# A minibinder against a DUF3846 domain-containing protein

The site on this DUF3846 domain-containing protein posed a problem of mixed chemistry. Its loops offered greasy side chains and exposed backbone, while the neighbouring helical surface set charged and polar groups among small alanines. A 63-residue minibinder had to fit both surfaces at once. All structures and binding outcomes described here were predicted by computation, and none was measured.

Target sequence: MTKSNMVTMVTVKASGEIVEAEVAINNLRAFQTAVGGDIQVIPYCELFEHKDIIRKCIALCDEEGKLKGKPVNRTATAMWHRGLAERLGAFRMDVLVGDIAFVFGDPEIMAQF

Starting binder sequence: NKEKLSRESRREMLEALLEFLEWAYETGVISDEELKKYIEKFREQYGAENSDLIEEFIKKVIQ

Backbone model:
Amino acid sequence: MTKSNMVTMVTVKASGEIVEAEVAINNLRAFQTAVGGDIQVIPYCELFEHKDIIRKCIALCDEEGKLKGKPVNRTATAMWHRGLAERLGAFRMDVLVGDIAFVFGDPEIMAQF
Amino acid sequence: NKEKLSRESRREMLEALLEFLEWAYETGVISDEELKKYIEKFREQYGAENSDLIEEFIKKVIQ
């Protein structure tokens, strides 16, 4: 028996570049490096389309991204606002800045998050 | 707080927010009354230096 602790991390950079990596679920440094700071979970941003399949995900941002003056991530912000509208019928006067990491994988492994 | 944001960063945030507000209004997520309420909040928060963007948005979306 081999127990995997690997998940997929797709980073949508503020530049528009998309970077995919396999990371260990317990590798905090990898998530911090991807967002460029201490991580914060983005509420109501729980679906990510990957290779034409909608995945349940956890979305991460830099906790201090706005204080650091990071640029607006228009791609990730659009995804977040669409989710807010579809799930809550709501608009929020808020944006995502910096690089945004979407993390998904085996539900049993993701539950450790 | 907003006072720590650079002028350019605040303007970029407003541009993005107005784009998403327009989308929300056009798709029916928010009502006419809610749109007017959000515009008032944008004027309060951003209007000191970015009223040009807000007024352009009003002309484009409202009438």

In the starting design, the binder's first helix ran across the site. Its E12 met target V72, M13 met K66 and V95, and L17 lay against M93, D94 and V95. Further along, binder E19 formed a salt bridge with target R74, F20 rested on T77, A78 and H81, L21 touched F91, and W23 covered R82 and A85.

V29, in the following binder loop, touched target A85, G89 and A90. From the second helix, Y38, K41 and F42 gathered around target M93, with Y38 also contacting F91 and hydrogen bonding to its backbone.

Each trial was compared with the template, the best design up to that point. Every change was made in the binder, and residues numbered 66 or higher belong to the target.

## The first helix and the target's helical face

Trial 1 made the change F20G, and the result was expected to be a much stronger binder. The phenylalanine in the first helix had rested on target T77, A78 and H81, whereas glycine only grazed H81 and F91. Binder M13 also moved from K66 and V95 to V72, and W23 lost A85.

Glycine usually destabilizes a helix, and the lost contacts did not explain the gain. One possibility is that the ring had held the two proteins apart, and removing it let the helix settle more comfortably. This design became the template.

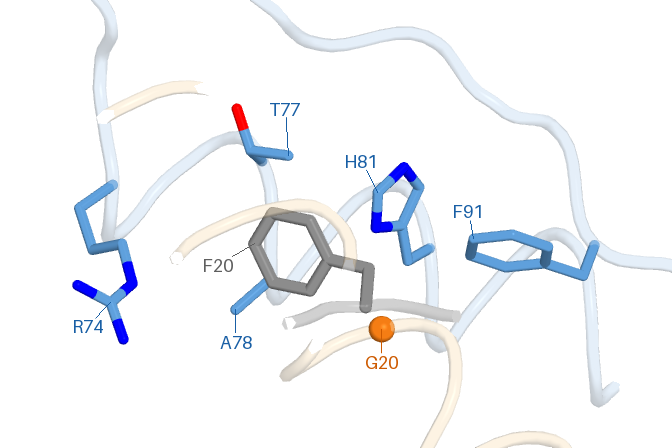
F20G near target R74, T77, A78, H81 and F91, with the old side chain in gray, the new one in orange and target residues in blue. These views use one predicted model apiece and draw its polar contacts as dashes; a bond that most other predictions lack is treated as absent in the text.

Trial 2 combined L5F and E12D in the first helix, giving what was expected to be an equally strong binder, or nearly so. Leucine had made no lasting contact, while phenylalanine reached target K66 and G69. The shorter aspartate still touched V72, as glutamate had. The extra contact at the edge of the site brought no evident benefit, and the template was kept.

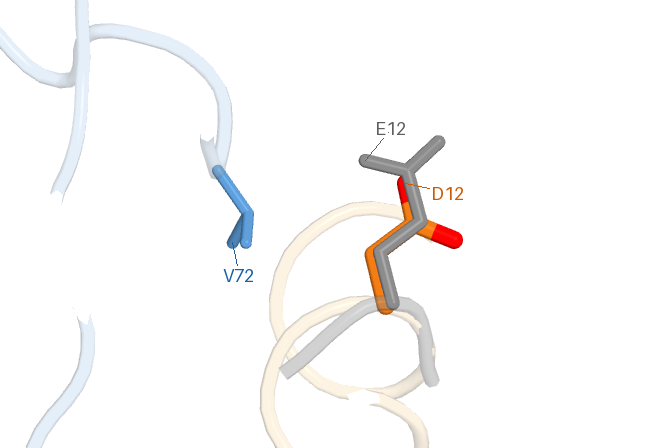
E12D beside target V72.

With M13L and A24L, trial 3 was expected to yield a much weaker binder. In the template, M13 lay against target V72 and A24 just brushed F91. The variant could not be placed reliably on the target, so its contacts were unknown. A branched leucine may have fitted poorly where flexible methionine had been, or the added bulk at 24 may have crowded the interface. Neither change was kept.

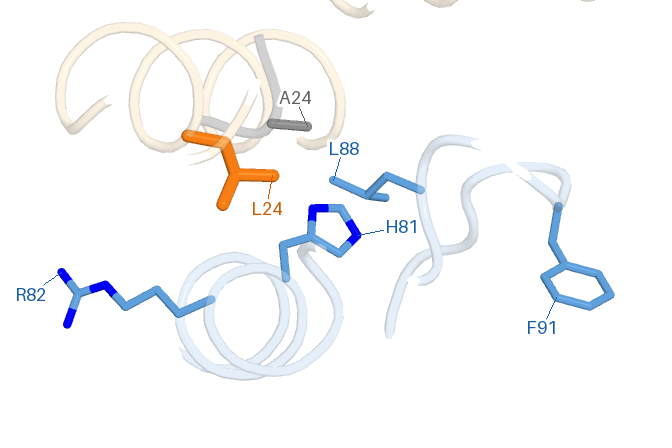
A24L among target H81, R82, L88 and F91.

## Target R74 and the loop around M93

Trial 4 paired E15K in the first helix with F42N in the second, and a weaker binder was expected. In the template, E15 formed a salt bridge with target R74. Lysine, which shares the arginine's charge, hardly reached it, although binder E12 picked up a bridge to R74. F42 had touched both F91 and M93, but the small, polar asparagine kept only M93. Either the charge reversal or the lost ring could have been responsible, and the pair was dropped.

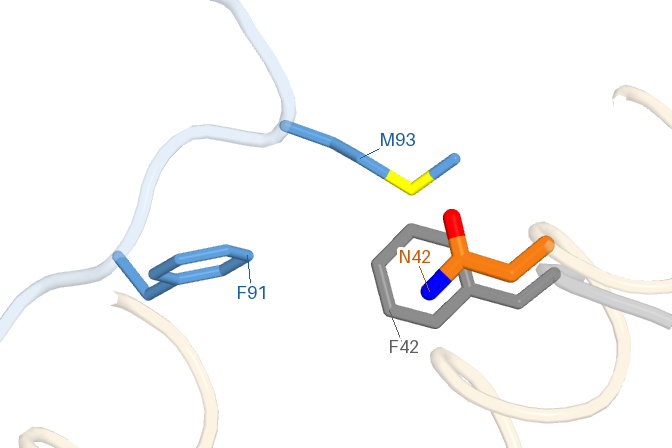
F42N beside target F91 and M93.

M13S and L17V, in trial 5, were expected to make the binder much weaker. Serine only skimmed target V72 and V95, where methionine had rested firmly on V72. Valine kept the leucine's contacts with M93 and D94 but lost V95. Both changes shortened nonpolar side chains on the same face of the first helix, probably leaving the target's valines poorly covered. The template stayed.

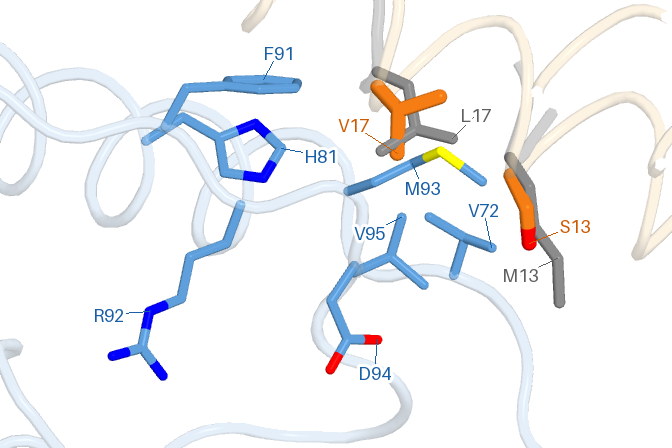
L17V and M13S with target V72, H81, F91, R92, M93, D94 and V95.

Trial 6 introduced W23D and F42W, and this design was expected to bind much more weakly. W23, in the first helix, had lain against target R82, and aspartate formed a salt bridge with it instead. Tryptophan at 42 still touched F91 and M93, but binder Y38 lost its hydrogen bond to the F91 backbone. An exposed ion pair may have been a poor substitute for a broad ring against arginine, or the larger residue at 42 may have disturbed its neighbours. Both changes were discarded.

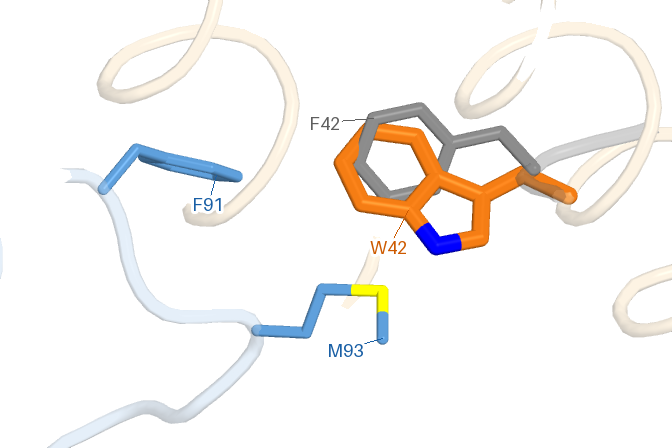
F42W against target F91 and M93.

Trial 7 changed two adjacent first-helix residues, E15W and A16E, for what was expected to be a much weaker binder. Tryptophan gave up the salt bridge to target R74 and scarcely met it. Alanine had touched only T77, while glutamate contacted V72, R74, T77 and V95 and made its own bridge to R74. That replacement bridge did not rescue the design, perhaps because it put a charge in a tight, partly nonpolar space. The template was unchanged.

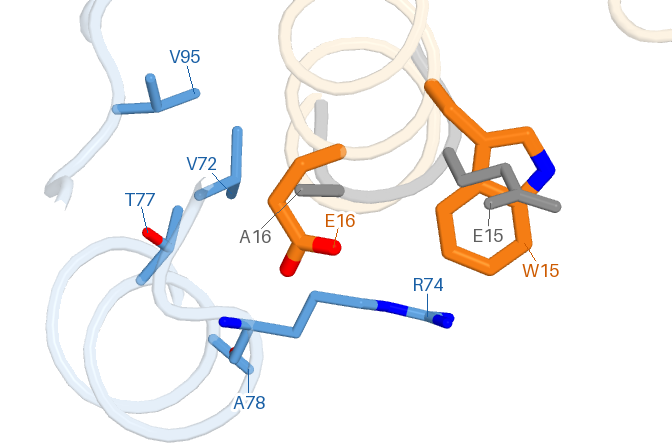
A16E and E15W near target V72, R74, T77, A78 and V95.

The variant in trial 8, carrying E19I and Q45Y, was expected to be a much weaker binder than the template. Isoleucine lost the glutamate's salt bridge to target R74 and found no stable partner. In the second helix, tyrosine settled against M93, which glutamine had only brushed. The missing bridge was a plausible cause, although the tyrosine could also have contributed. Neither was carried forward.

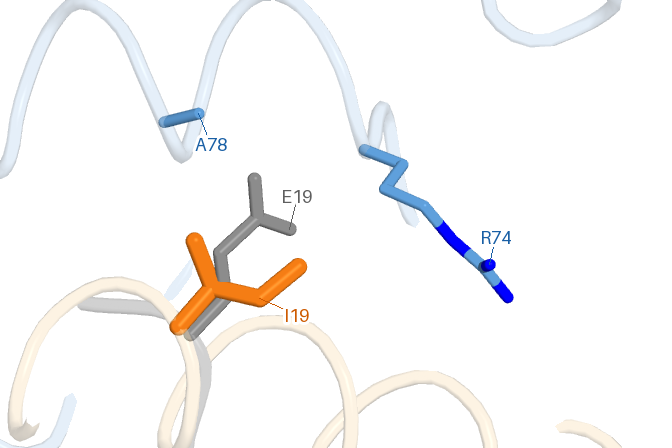
E19I near target R74 and A78.

## The binder loop and the flanking helices

In trial 9, V29I alone gave a design expected to be a weaker binder. Valine in the binder loop had touched target A85, G89 and A90. Isoleucine kept A85 and G89 but lost A90, while binder M13 gained V95. Alanine and glycine form a shallow surface close to the backbone, which may have left no room for an extra carbon. The template kept its valine.

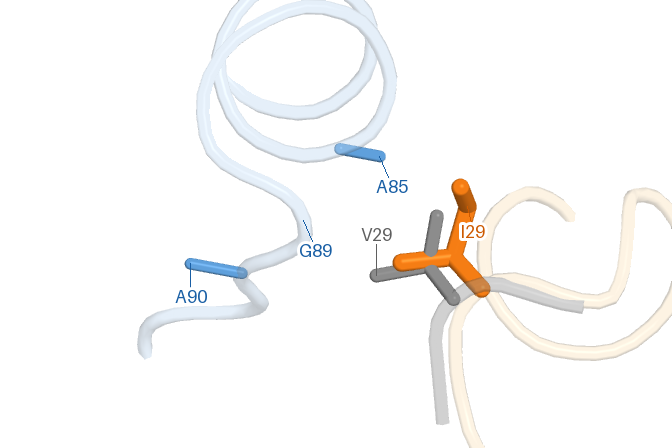
V29I beside target A85, G89 and A90.

Trial 10 tested M13F and F42Y, with a much weaker binder expected. Methionine had met target V72, and phenylalanine had met F91 and M93, but no dependable arrangement emerged for the new complex. A rigid ring at 13 could have been hard to accommodate, as could a hydroxyl in the nonpolar cluster at 42. The pair was set aside.

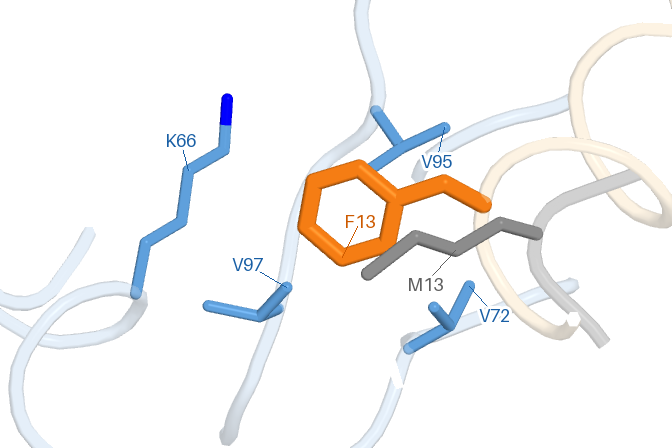
M13F among target K66, V72, V95 and V97.

After K41M in trial 11, the design was expected to be neither a stronger nor a weaker binder. Both side chains lay against target M93 from the second helix, which suggested that lysine's hydrocarbon stem mattered more than its charge. Binder Y38 lost its hydrogen bond to the F91 backbone without an apparent penalty, so that bond alone was unlikely to explain trial 6. Lysine was retained.

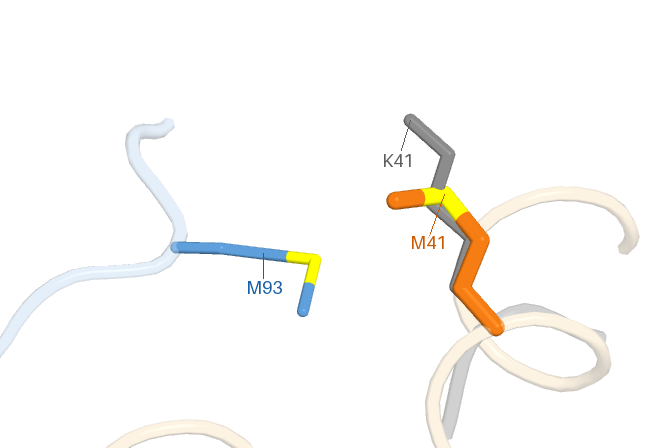
K41M next to target M93.

Trial 12 made the single change A16Y and was expected to produce a much weaker binder. Alanine had sat against target T77, and with tyrosine the binder had no trustworthy placement. The likeliest reading was that this face of the first helix lay too close to the target for a large side chain, which also fitted the earlier result with glutamate. Alanine stayed.

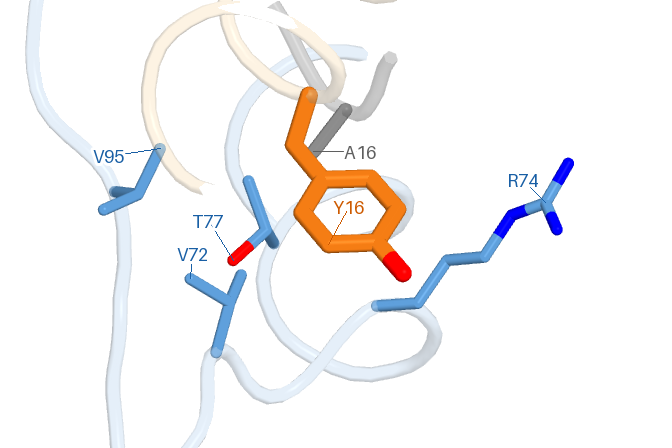
A16Y with target V72, R74, T77 and V95.

## The first helix, from R74 to F91

E15P, in trial 13, was expected to give a weaker binder. Proline lost the salt bridge to target R74 and made only slight contact with it. Nearby, binder L5 reached K66, E12 hydrogen bonded to the V72 backbone, and M13 moved from V72 to V95. Proline lacks both the negative charge and the backbone NH that supports a helix, so either loss could have mattered. The change was not kept.

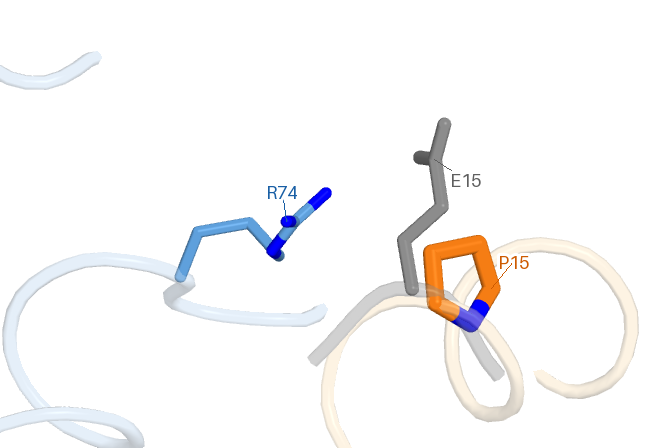
E15P near target R74.

For L17V with A24W in trial 14, the expectation was a much weaker binder. L17 had spanned target M93, D94 and V95, and A24 had lightly met F91. The variant's position on the target was too uncertain to read contacts from. Both changes echoed earlier setbacks, a shorter side chain at 17 and a larger one at 24, but neither was tested alone. The template remained.

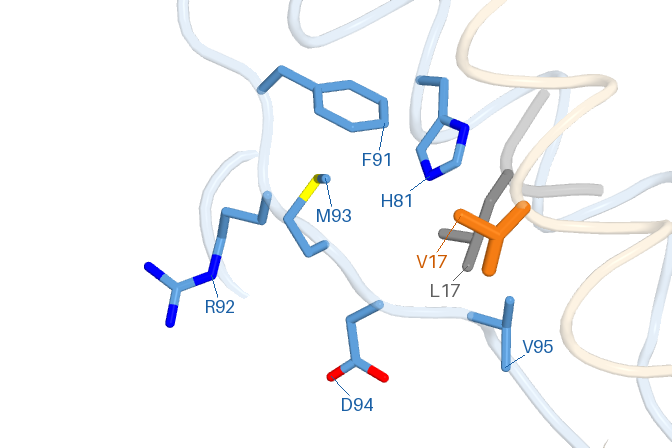
L17V near target H81, F91, R92, M93, D94 and V95.

Trial 15 brought together E15D and Y38H, and the binder was expected to be weaker. Aspartate preserved the salt bridge to target R74, and binder E12 and A16 also reached that arginine. In the second helix, histidine still touched F91 but lost the tyrosine's backbone hydrogen bond and its contact with M93. Poorer coverage of M93 was a reasonable explanation, though aspartate also suits helices less well than glutamate. Both changes were dropped.

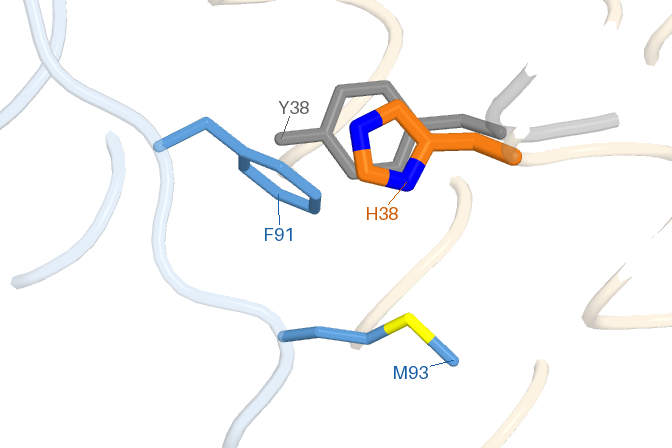
Y38H beside target F91 and M93.

With E12V and E19D, trial 16 was expected to give about as strong a binder as the template. Valine touched target V72 as glutamate had, so position 12 did not appear to need a charge. Aspartate kept the salt bridge to R74, consistent with charge mattering more than length at 19. The template was left as it was.

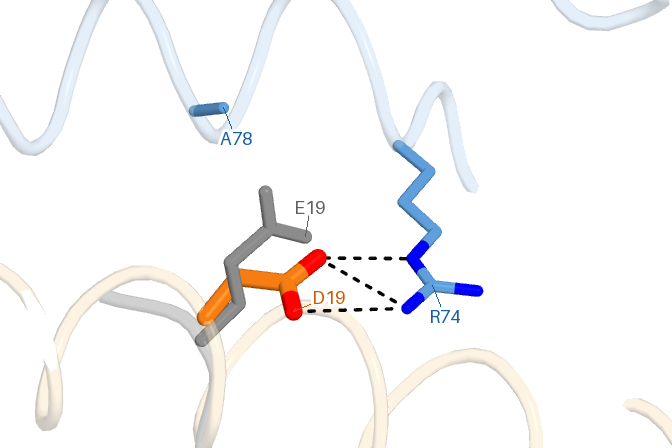
E19D near target R74 and A78.

## The edges of the site

Trial 17 combined E26R and V29A, and the design was expected to be a stronger binder. Position 26, in the first helix, made no persistent target contact as either glutamate or arginine. In the loop, alanine kept target A85 and G89 and lost A90.

Isoleucine had left the same contacts with the opposite outcome, so contacts alone did not explain the gain. A smaller residue may have suited the shallow surface, or arginine may have improved the charge balance of the acidic binder. Both changes entered the template.

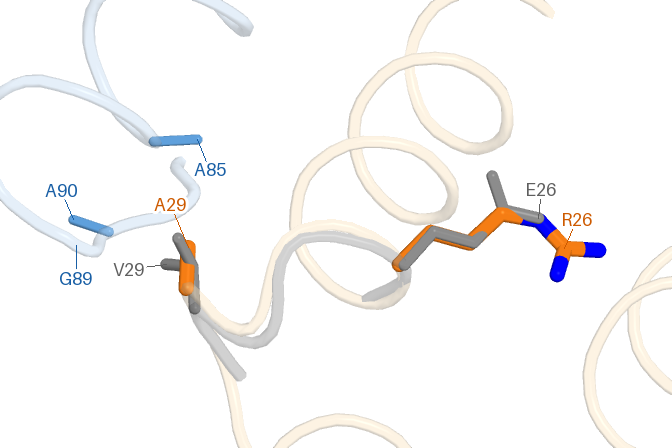
V29A and E26R, with target A85, G89 and A90.

Trial 18 added K4Y, and the expected binding strength was essentially unchanged. Lysine, near the start of the first helix, had no regular partner, whereas tyrosine reached target L67. As in trial 2, a new aromatic contact on the periphery seemed to add little, and it was not adopted.

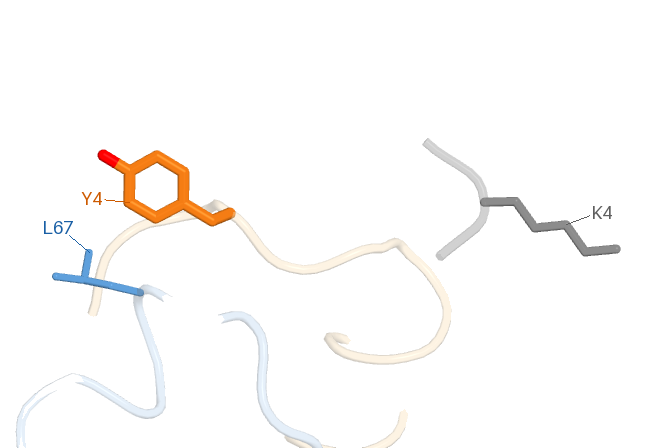
K4Y beside target L67, with the old binder laid onto the new pose.

## What the target wants from a binder

The best design came from trial 17 and carried F20G, E26R and V29A. It was expected to be a much stronger binder than the starting design, and its interface was modelled with confidence.

Final binder sequence: NKEKLSRESRREMLEALLEGLEWAYRTGAISDEELKKYIEKFREQYGAENSDLIEEFIKKVIQ

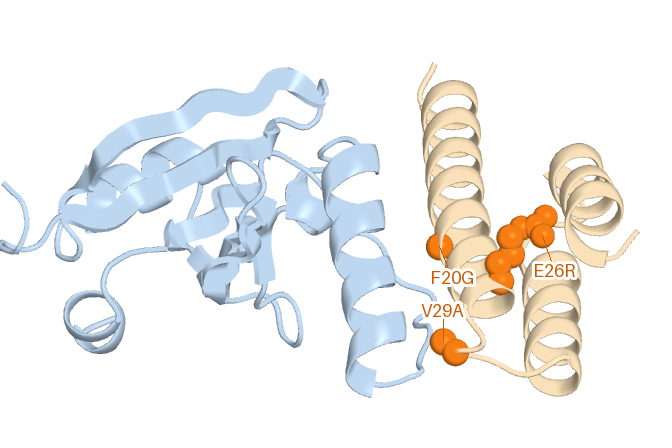
The whole final complex, with the target in pale blue, the binder in pale orange and side chains that differ from the start as orange spheres.

The predictions favored nonpolar coverage of the target's loops. Binder M13 met V72, L17 spanned F91 and M93 through V95, L21 touched F91, and the rings of Y38 and F42 covered F91 and M93. Position 41 accepted either lysine or methionine against M93. Acidic residues at 15 and 19 were favored opposite target R74, as was tryptophan at 23 against R82. Much of this evidence came from paired changes, which left individual contributions uncertain.

Small side chains were favored where the binder appeared to run close to the target: glycine at 20, alanine at 16 and, less certainly, alanine at 24 and 29. The predictions argued against bulk at these positions, proline at 15, and trimming the side chains that covered the nonpolar loops. Position 12 was tolerant, and aromatic residues at 4 or 5 added contacts without a clear predicted gain.